Mutational analysis of an antibody Fv designed against GroES

The target was a eukaryotic GroES protein, a member of the co-chaperonin family, with the sequence: MAKRLIPLLDRVLVEKIVAPTKSVGGIILPESAVSKINEAKVLAVGPGRRAAQNGDLIPMGVKVGDSVLLPDYGGQKVDLGDKDKELFLYSDQEILGVVESN

The site combined the N-terminal segment with nearby strands and loops, where basic side chains lay among aliphatic residues and accessible backbone.

The starting Fv had the sequence: VH: QVQLQQSGPRLVRPSQTLSLTCAISGDSIKKEFVGWSWIRQSPSRGLEWLGRTEFLFGWFDDYAVSVKSRITVNPDTSRNQFTLQLNSVTPEDTALYYCARQRKVFTFSSWYFDYWGQGTLVTVSS VL: QSALTQPASVSGSPGQSITISCTGTSSDVGGGNSVSWYQQHPDKAPKVLLYEVNKRPSGVSSRFSGSKSGNTASLTISGLQAEDQADYHCSSNTRSLETVFGGGTKLTVL

Here is the predicted structure of the unmutated complex.
């Protein structure tokens, strides 16, 4: 049975897009052609941190289903039982932005 | 538009299994970030959430503690429907049963029911 | 006990504002922004009015508003109309991923 991760504090579970190393037809792609590797889909979002001053929840900057841009490194890789997925846990503060389409 | 159509028997004998089906049209049972829930309603207990199934890398089920030992919610992807099975029923299980789609915004706390079935009144008596 | 507490009934006259309370614990209402509200007319399934405490789905009148303080959420209906006569239910989620409901409130429009 697959596992669920429920993020704590301001942490966000994301699935990075696994870039193909081959085109249709089997040709290995250069690294520059896979530049979307820093985009990820938000799968789960923690409840947020509480402000030190008054204990109020600090709103999370992302929600489930968002496409986000990640930094070049960081995050904690996680394995939830699906070897085909690149899953990472990032802090809300580490995520660079929400990518909108259309 | 999403529609949930319920079916199943309306009279069940004590100690038997209550079985209901909810057919989904206008959406996929494997839709991301939604859950498929059963809720019941009675004058004495009001609305009571029973359980939910959701697809994320596989099927995950969550059940109310009050019924956890007796309940199963089963998805059927080939028919795009899900079922409720509630074992060992008693007259206290008499209620109006609803299926509903439950939309998720956050993993643990931000769910709400946006589409409901028509309701099935199930009576448990001998 | 994860059941949420609502008044059994409230009443108001057309044009007035009324408020329905929903009290839980730090494990549900107080634990995040998971409160939602449902309107149910007789012999009908419930319909969502608010989610995440105060957000309205498309098609829900701005006369419906919500708030939360501590372990108590509130639904406010302004400009009360005859069609607002219905049952109102609050709901929240726990950290164990259970969904809980309040006992319901019957609103009578006088």
């Amino acid at each position: 049975m697959a596992k669920r991760l429920i993020p704590l504090l301001d942490r966000v579970l994301v699935e990075k897009i696994v870039a193909p190393t081959k085109s249709v037809g089997g040709i290995i792609l250069p690294e520059s052609a896979v530049s979307k590797i820093n985009e990820a889909k938000v799968l789960a979002v923690g409840p947020g941190r509480r402000a030190a001053q008054n204990g109020d929840l600090i709103p999370m900057g992302v929600k489930v289903g968002d496409s986000v841009l990640l930094p070049d490194y960081g995050g904690q890789k996680v394995d939830l039982g699906d070897k085909d997925k690149e899953l990472f846990l990032y802090s809300d503060q580490e995520i660079l932005g929400v990518v909108e389409s259309n | 538009q999403v529609q949930l159509q319920q079916s199943g028997p309306r009279l069940v004998r004590p100690s038997q299994t209550l079985s209901l089906t909810c057919a989904i049209s206008g959406d996929s049972i494997k839709k991301e970030f939604v859950g498929w829930s059963w809720i019941r309603q009675s004058p004495s207990r009001g609305l009571e959430w029973l359980g939910r199934t959701e697809f994320l890398f596989g099927w995950f089920d969550d059940y109310a503690v009050s019924v956890k030992s007796r309940i199963t919610v089963n998805p059927d992807t080939s028919r795009n429907q899900f079922t409720l099975q509630l074992n060992s029923v008693t007259p206290e299980d008499t209620a109006l049963y609803y299926c509903a789609r439950q939309r998720k915004v956050f993993t643990f706390s931000s769910w709400y029911f946006d589409y409901w079935g028509q309701g099935t009144l199930v009576t448990v008596s001998s | 006990q994860s059941a949420l507490t609502q008044p059994a009934s409230v009443s108001g006259s057309p044009g007035q504002s009324i408020t329905i309370s929903c009290t839980g614990t730090s494990s549900d209402v107080g634990g995040g922004n998971s409160v939602s509200w449902y309107q149910q007319h007789p012999d009908k399934a419930p319909k969502v009015l608010l989610y995440e405490v105060n957000k309205r789905p498309s098609g829900v009148s701005s006369r419906f508003s919500g708030s939360k303080s501590g372990n108590t959420a509130s639904l406010t209906i302004s400009g009360l109309q005859a069609e607002d006569q219905a049952d109102y239910h609050c709901s929240s989620n726990t950290r164990s991923l259970e969904t809980v409901f309040g006992g319901g409130t019957k609103l009578t429009v006088l």

Binder residues carry the prefix H: (heavy chain) or L: (light chain), target residues carry none, and numbering is sequential along each chain. All structures, and all gains or losses in binding, were computed rather than measured.

In the starting model, H:E32 formed a salt bridge with K41, while H:E54 and H:D62 paired with R4. H:F33, H:F57, H:F60 and H:F108 supplied the packing, and H:V105 made a backbone hydrogen bond with V64. Each variant was built on, and compared with, the best design so far, termed the incumbent.

Variant 1 carried H:F33L in CDR-H1, where the phenylalanine lay against K41, L43, V64 and G65. Incorporating it was predicted to reduce affinity. No reliable binding mode emerged, suggesting that leucine could not replace the broad face of the ring.

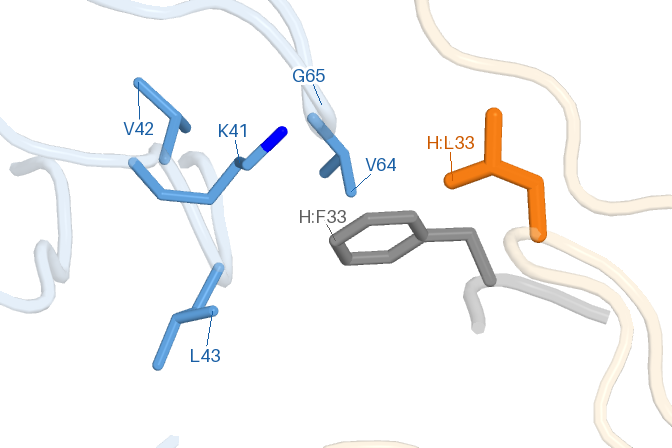
H:F33L beside K41, L43, V64 and G65, with the old side chain gray, the new one orange and target residues blue. In every panel, a dashed line is a polar contact in that particular model; only those that persist from model to model count as bonds in the text.

Variant 2 introduced H:S109F at a CDR-H3 position with no consistent target contact. Computed affinity rose, and the variant became the incumbent. The new ring rested on P47, and H:F106 gained a backbone hydrogen bond with V64. Aromatic rings pack well against proline, which may have steadied the loop.

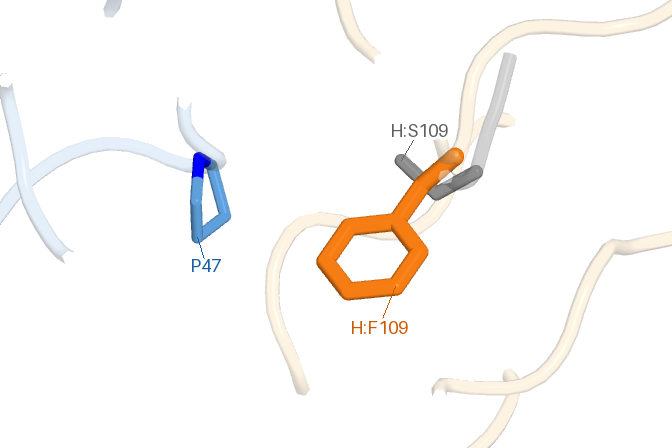
H:S109F beside P47.

Variant 3 combined H:K104M and H:T107I in CDR-H3, where the lysine contacted V64 and the threonine V45 and G46. The modelled interaction was far weaker than the incumbent's, and the Fv could not be placed with confidence. Added bulk against G46 may have contributed, but neither mutation was tested alone.

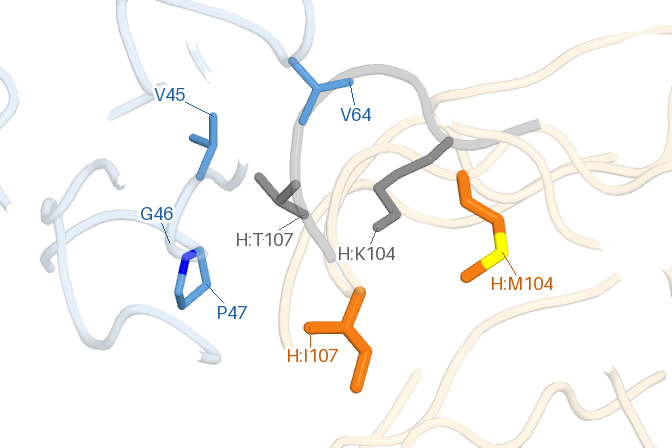
H:K104M and H:T107I overlaid on the incumbent's pose, near V45, G46 and V64.

Variant 4 carried H:V105E and H:F106M. The valine by then only grazed K63 and V64, while the phenylalanine lay against K63 and bonded to V64 through its backbone. With the pair, predicted binding improved, and both were kept. Their contacts were unchanged, although H:F108 now reached R4. An acid near K63 may have helped, but the contacts gave no clear explanation.

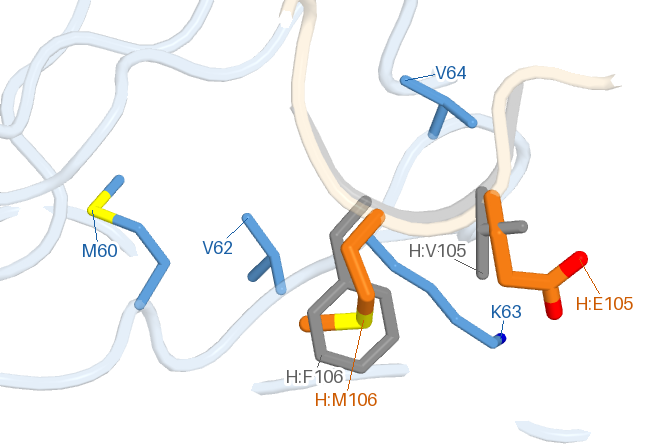
H:V105E and H:F106M near M60, V62, K63 and V64.

Variant 5 paired H:F60E in CDR-H2 with H:F108G in CDR-H3. H:F60 covered A2, K3 and R4, while H:F108 contacted R4 and I6 and made a backbone hydrogen bond with V45. In the calculation, the pair appeared to compromise binding severely. No dependable complex was obtained, probably because both rings were removed from the N-terminal segment at once.

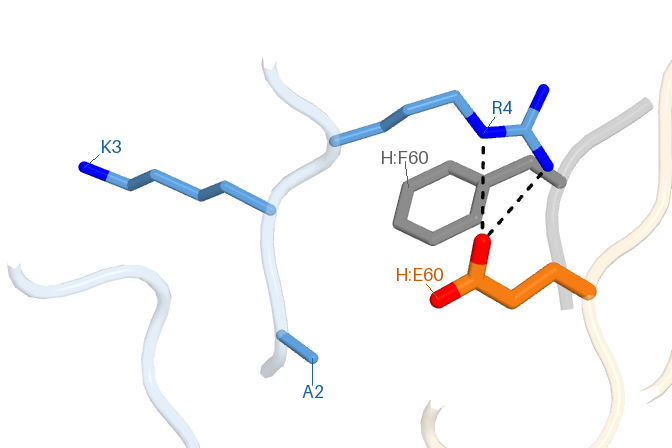
H:F60E beside A2, K3 and R4.

Variant 6 combined H:F33S and H:F60E, replacing the ring over K41, L43, V64 and G65 and the ring over A2 to R4. It was predicted to underperform the incumbent by a wide margin. Its orientation was unresolved, and polar side chains presumably could not make up for the lost packing, even with an acid near K3 and R4.

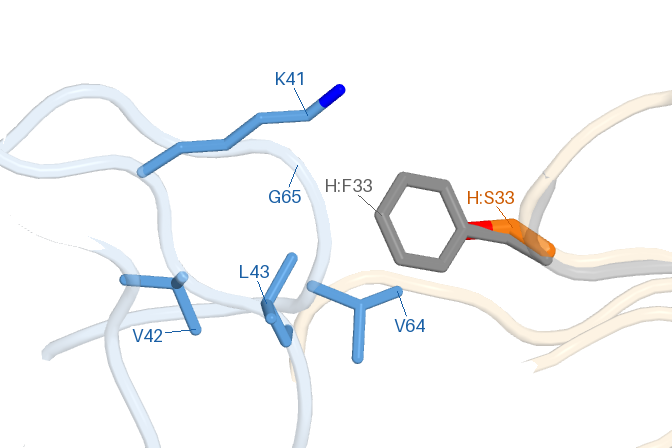
H:F33S overlaid on the incumbent's pose, near K41, L43, V64 and G65.

Variant 7 enlarged the ring over L43 and V64 with H:F33W and added H:D61E, at a CDR-H2 residue that only brushed R4. These mutations were predicted to reduce affinity sharply, and left no well-defined complex. The indole may have been too large for the patch, although its effect was not isolated.

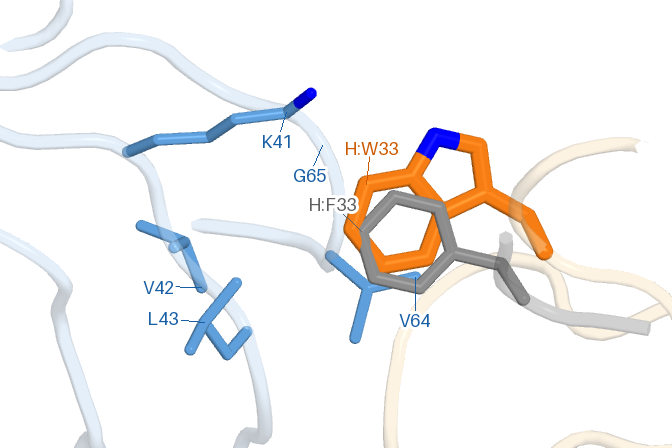
H:F33W beside K41, L43, V64 and G65.

Variant 8 carried H:F60N and H:F108Y, altering the rings that lay on A2 to R4 and on R4 and I6, respectively. Computed affinity fell. H:N60 retained only R4, while H:Y108 kept R4 and I6 but lacked the backbone bond to V45. Reduced coverage of the N-terminus was a plausible cause.

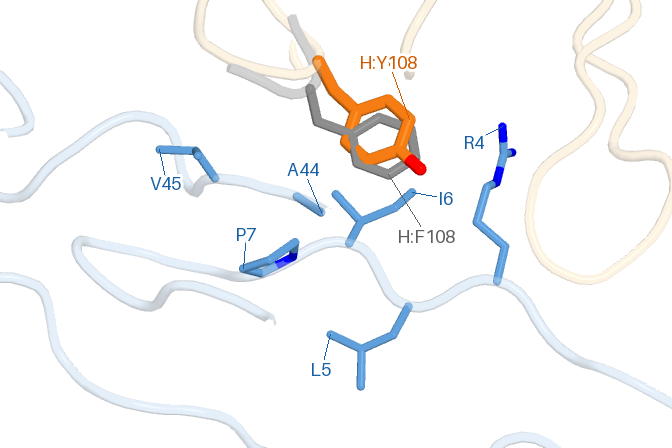
H:F108Y near R4, I6, A44 and V45.

Variant 9 combined H:E105A, at a residue in marginal contact with K63 and V64, and H:T107V, at one resting on V45 and G46. The modelled interaction was much weaker than the incumbent's, with no trustworthy pose. Because valine resembles threonine in shape, loss of the hydroxyl, the glutamate's charge or both may have mattered.

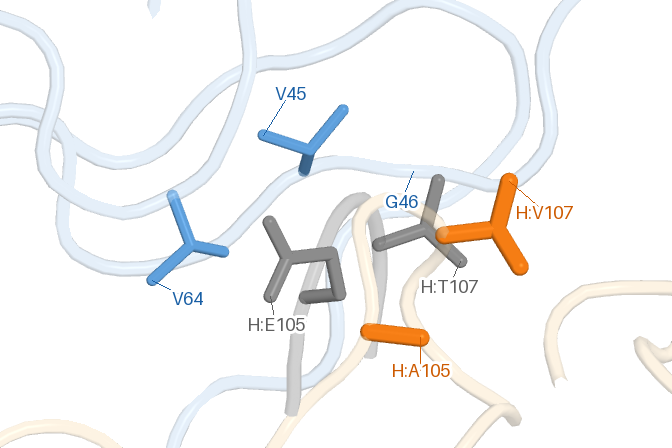
H:E105A and H:T107V near V45, G46 and V64.

Variant 10 introduced H:F57Y in CDR-H2, where the ring sat among L43, L80, K85 and L87. With this mutation, predicted binding improved, giving a new incumbent. Tyrosine kept those contacts, added A2, K3, L13 and D82, and hydrogen-bonded to the backbone of K3 and L5. H:L56 gained contact with L43, while H:E54 lost its salt bridge to R4. The hydroxyl probably tied an already well-packed ring to the N-terminal segment.

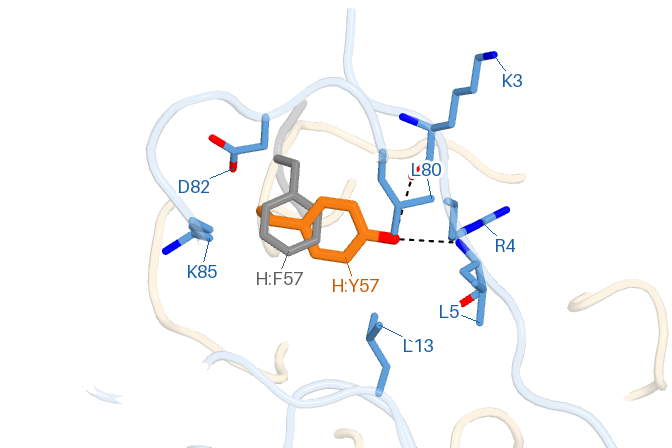
H:F57Y near K3, L5, L13, L80, D82 and K85.

Variant 11 replaced that extensively engaged tyrosine through H:Y57Q and removed a CDR-L3 side chain touching I6 through L:L97G. In the calculation, the pair appeared to compromise binding greatly, and no reliable arrangement was found. Glutamine can form hydrogen bonds but probably lacked the surface needed among the target's leucines.

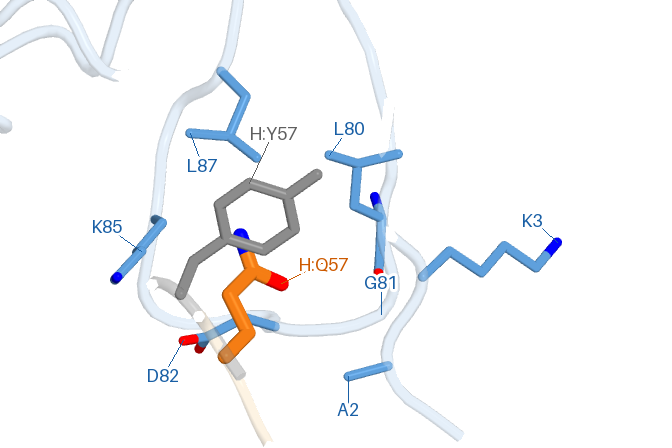
H:Y57Q near A2, K3, L80, K85 and L87.

Variant 12 carried H:M106E and, in CDR-L1, L:G31L. The methionine contacted K63 and bonded to the V64 backbone, while the glycine skimmed L57. The variant was predicted to underperform the incumbent. H:E106 kept both interactions, L:L31 grazed R50, and L:G30 gained a backbone hydrogen bond to R50, so the contacts did not explain the decline.

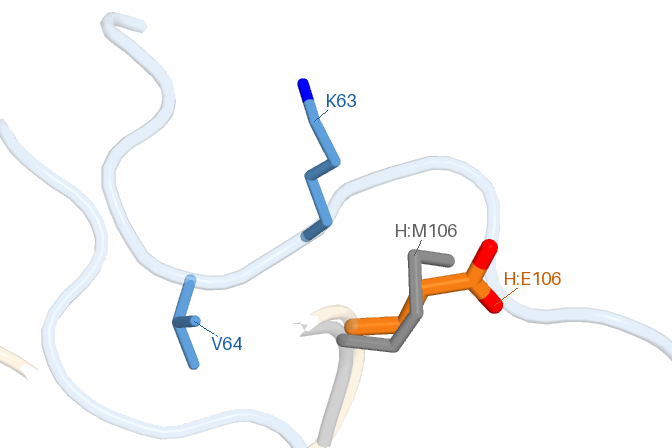
H:M106E beside K63 and V64.

Variant 13 combined H:K104Q and H:M106G, whose original side chains lay against V64 and K63, respectively. Incorporating them was predicted to boost affinity, and both were carried forward. H:Q104 still contacted V64, and H:G106 gave up K63 but kept the backbone bond to V64. H:E54 and L:L97 engaged R4, whereas H:T107 lost G46 and H:F108 lost I6 and its bond to V45. Glycine may have let the loop settle differently, but these mixed changes left the cause uncertain.

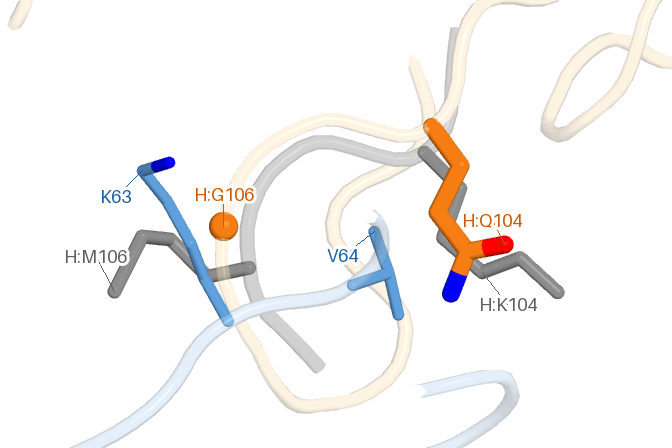
H:K104Q and H:M106G beside K63 and V64.

Variant 14 carried H:Y57M and L:L97F. The tyrosine linked the leucine cluster to the K3 and L5 backbone, and L:L97 touched R4 and I6. Computed affinity dropped. H:M57 reached only L43, K85 and L87, and H:L56 lost L43, although L:F97 kept both contacts and H:F108 regained I6. Loss of the tyrosine's packing and hydrogen bonds was the likelier cause.

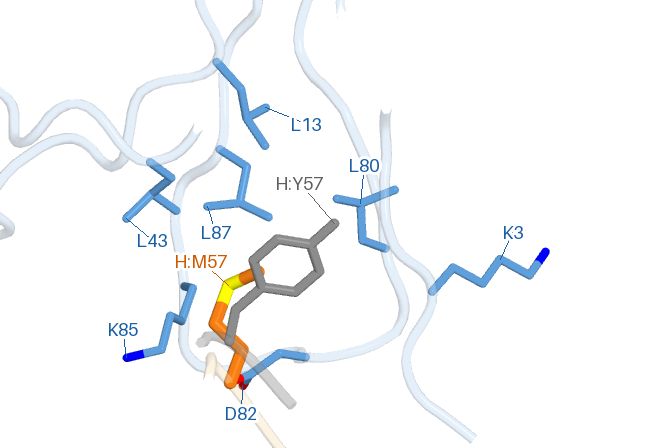
H:Y57M near K3, L13, L43, L80, K85 and L87.

Variant 15 paired H:L56V with H:T107Q, where the leucine contacted L43 and the threonine V45 and K63. The modelled interaction was weaker than the incumbent's. The shorter valine scarcely reached L43, and H:Q107 left V45 to hydrogen-bond with the backbone of M60 and V62. The H:E54 salt bridge also disappeared, and the new bonds apparently did not offset these losses.

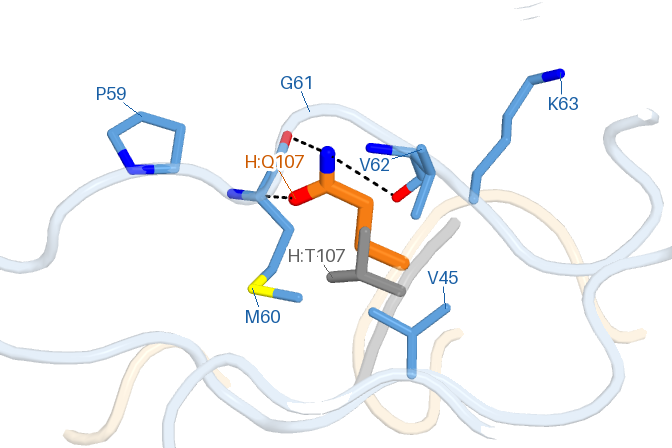
H:T107Q near V45, M60, V62 and K63.

Variant 16 combined H:Y57F and H:G106N, at residues bonded to the target backbone at K3 and L5 and at V64, respectively. It was predicted to fall far short of the incumbent. H:F57 lost both hydrogen bonds along with L13 and D82. H:N106 kept its bond and touched K63, while H:F33 regained K41 and H:F108 its bond to V45. Given variant 10, the missing hydroxyl probably accounted for part of the loss.

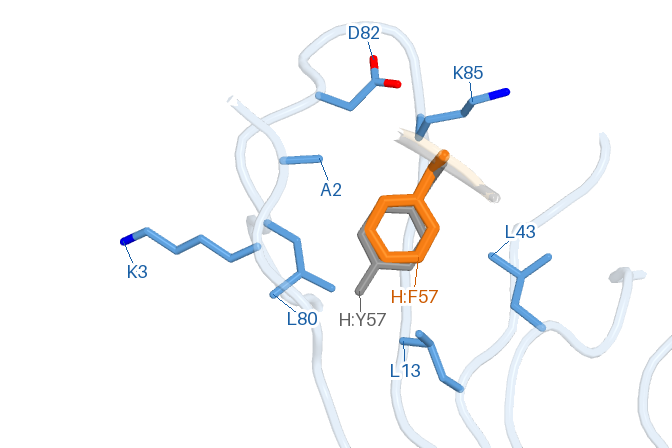
H:Y57F near A2, K3, L13, L43, L80 and D82.

Variant 17 carried H:F108Y and L:G31Y. The phenylalanine then lay on G46 and P47, and the glycine made only glancing contact with R50. With both tyrosines, predicted binding improved, and they were retained. H:Y108 hydrogen-bonded to R4, contacted R4, I6 and A44, and made the backbone bond to V45. L:Y31 rested on P47 and formed a backbone hydrogen bond with R50. H:F33, H:T107 and H:F109 regained K41, G46 and P47, respectively, while L:L97 lost R4. Fuller coverage from R4 to P47 probably helped, though neither mutation could be credited alone, and H:F108Y had fared differently alongside H:F60N.

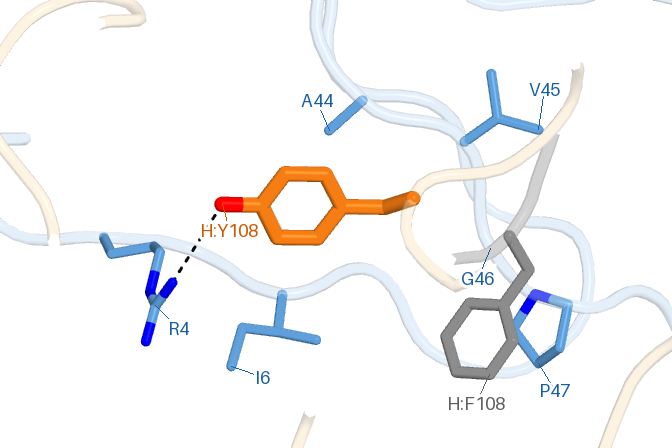
H:F108Y near R4, I6, A44, V45, G46 and P47.

Variant 17 was the best design overall, with a confidently modelled interface and predicted binding far better than that of the start. It carried H:F57Y, H:K104Q, H:V105E, H:F106G, H:F108Y, H:S109F and L:G31Y.

Its sequence was: VH: QVQLQQSGPRLVRPSQTLSLTCAISGDSIKKEFVGWSWIRQSPSRGLEWLGRTEFLYGWFDDYAVSVKSRITVNPDTSRNQFTLQLNSVTPEDTALYYCARQRQEGTYFSWYFDYWGQGTLVTVSS VL: QSALTQPASVSGSPGQSITISCTGTSSDVGYGNSVSWYQQHPDKAPKVLLYEVNKRPSGVSSRFSGSKSGNTASLTISGLQAEDQADYHCSSNTRSLETVFGGGTKLTVL

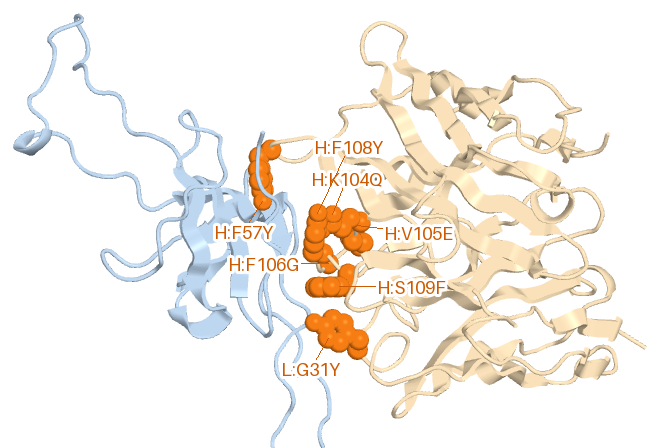
The final complex, with the target pale blue, the binder pale orange and side chains that differ from the start as orange spheres.

Overall, the predictions favored aromatic packing secured by hydrogen bonds to the target backbone. Single mutations supported tyrosine at H:57, between the leucine cluster and the N-terminal backbone, phenylalanine at H:33 over L43 and V64, and phenylalanine at H:109 on P47. Paired mutations gave less direct support for phenylalanine at H:60, tyrosine at H:108 and L:31, leucine at H:56 and L:97, and threonine at H:107. The acids H:E32, H:E54 and H:D62 complemented K41 and R4 but were never varied. H:106 bonded to V64 through its backbone and needed no side chain in the best design, where it followed the polar H:Q104 and H:E105. The predictions disfavored variants that resized the ring at H:33, removed the tyrosine at H:57, replaced H:T107, or traded interface rings for small or polar non-aromatic residues, even acids placed beside the target's basic side chains.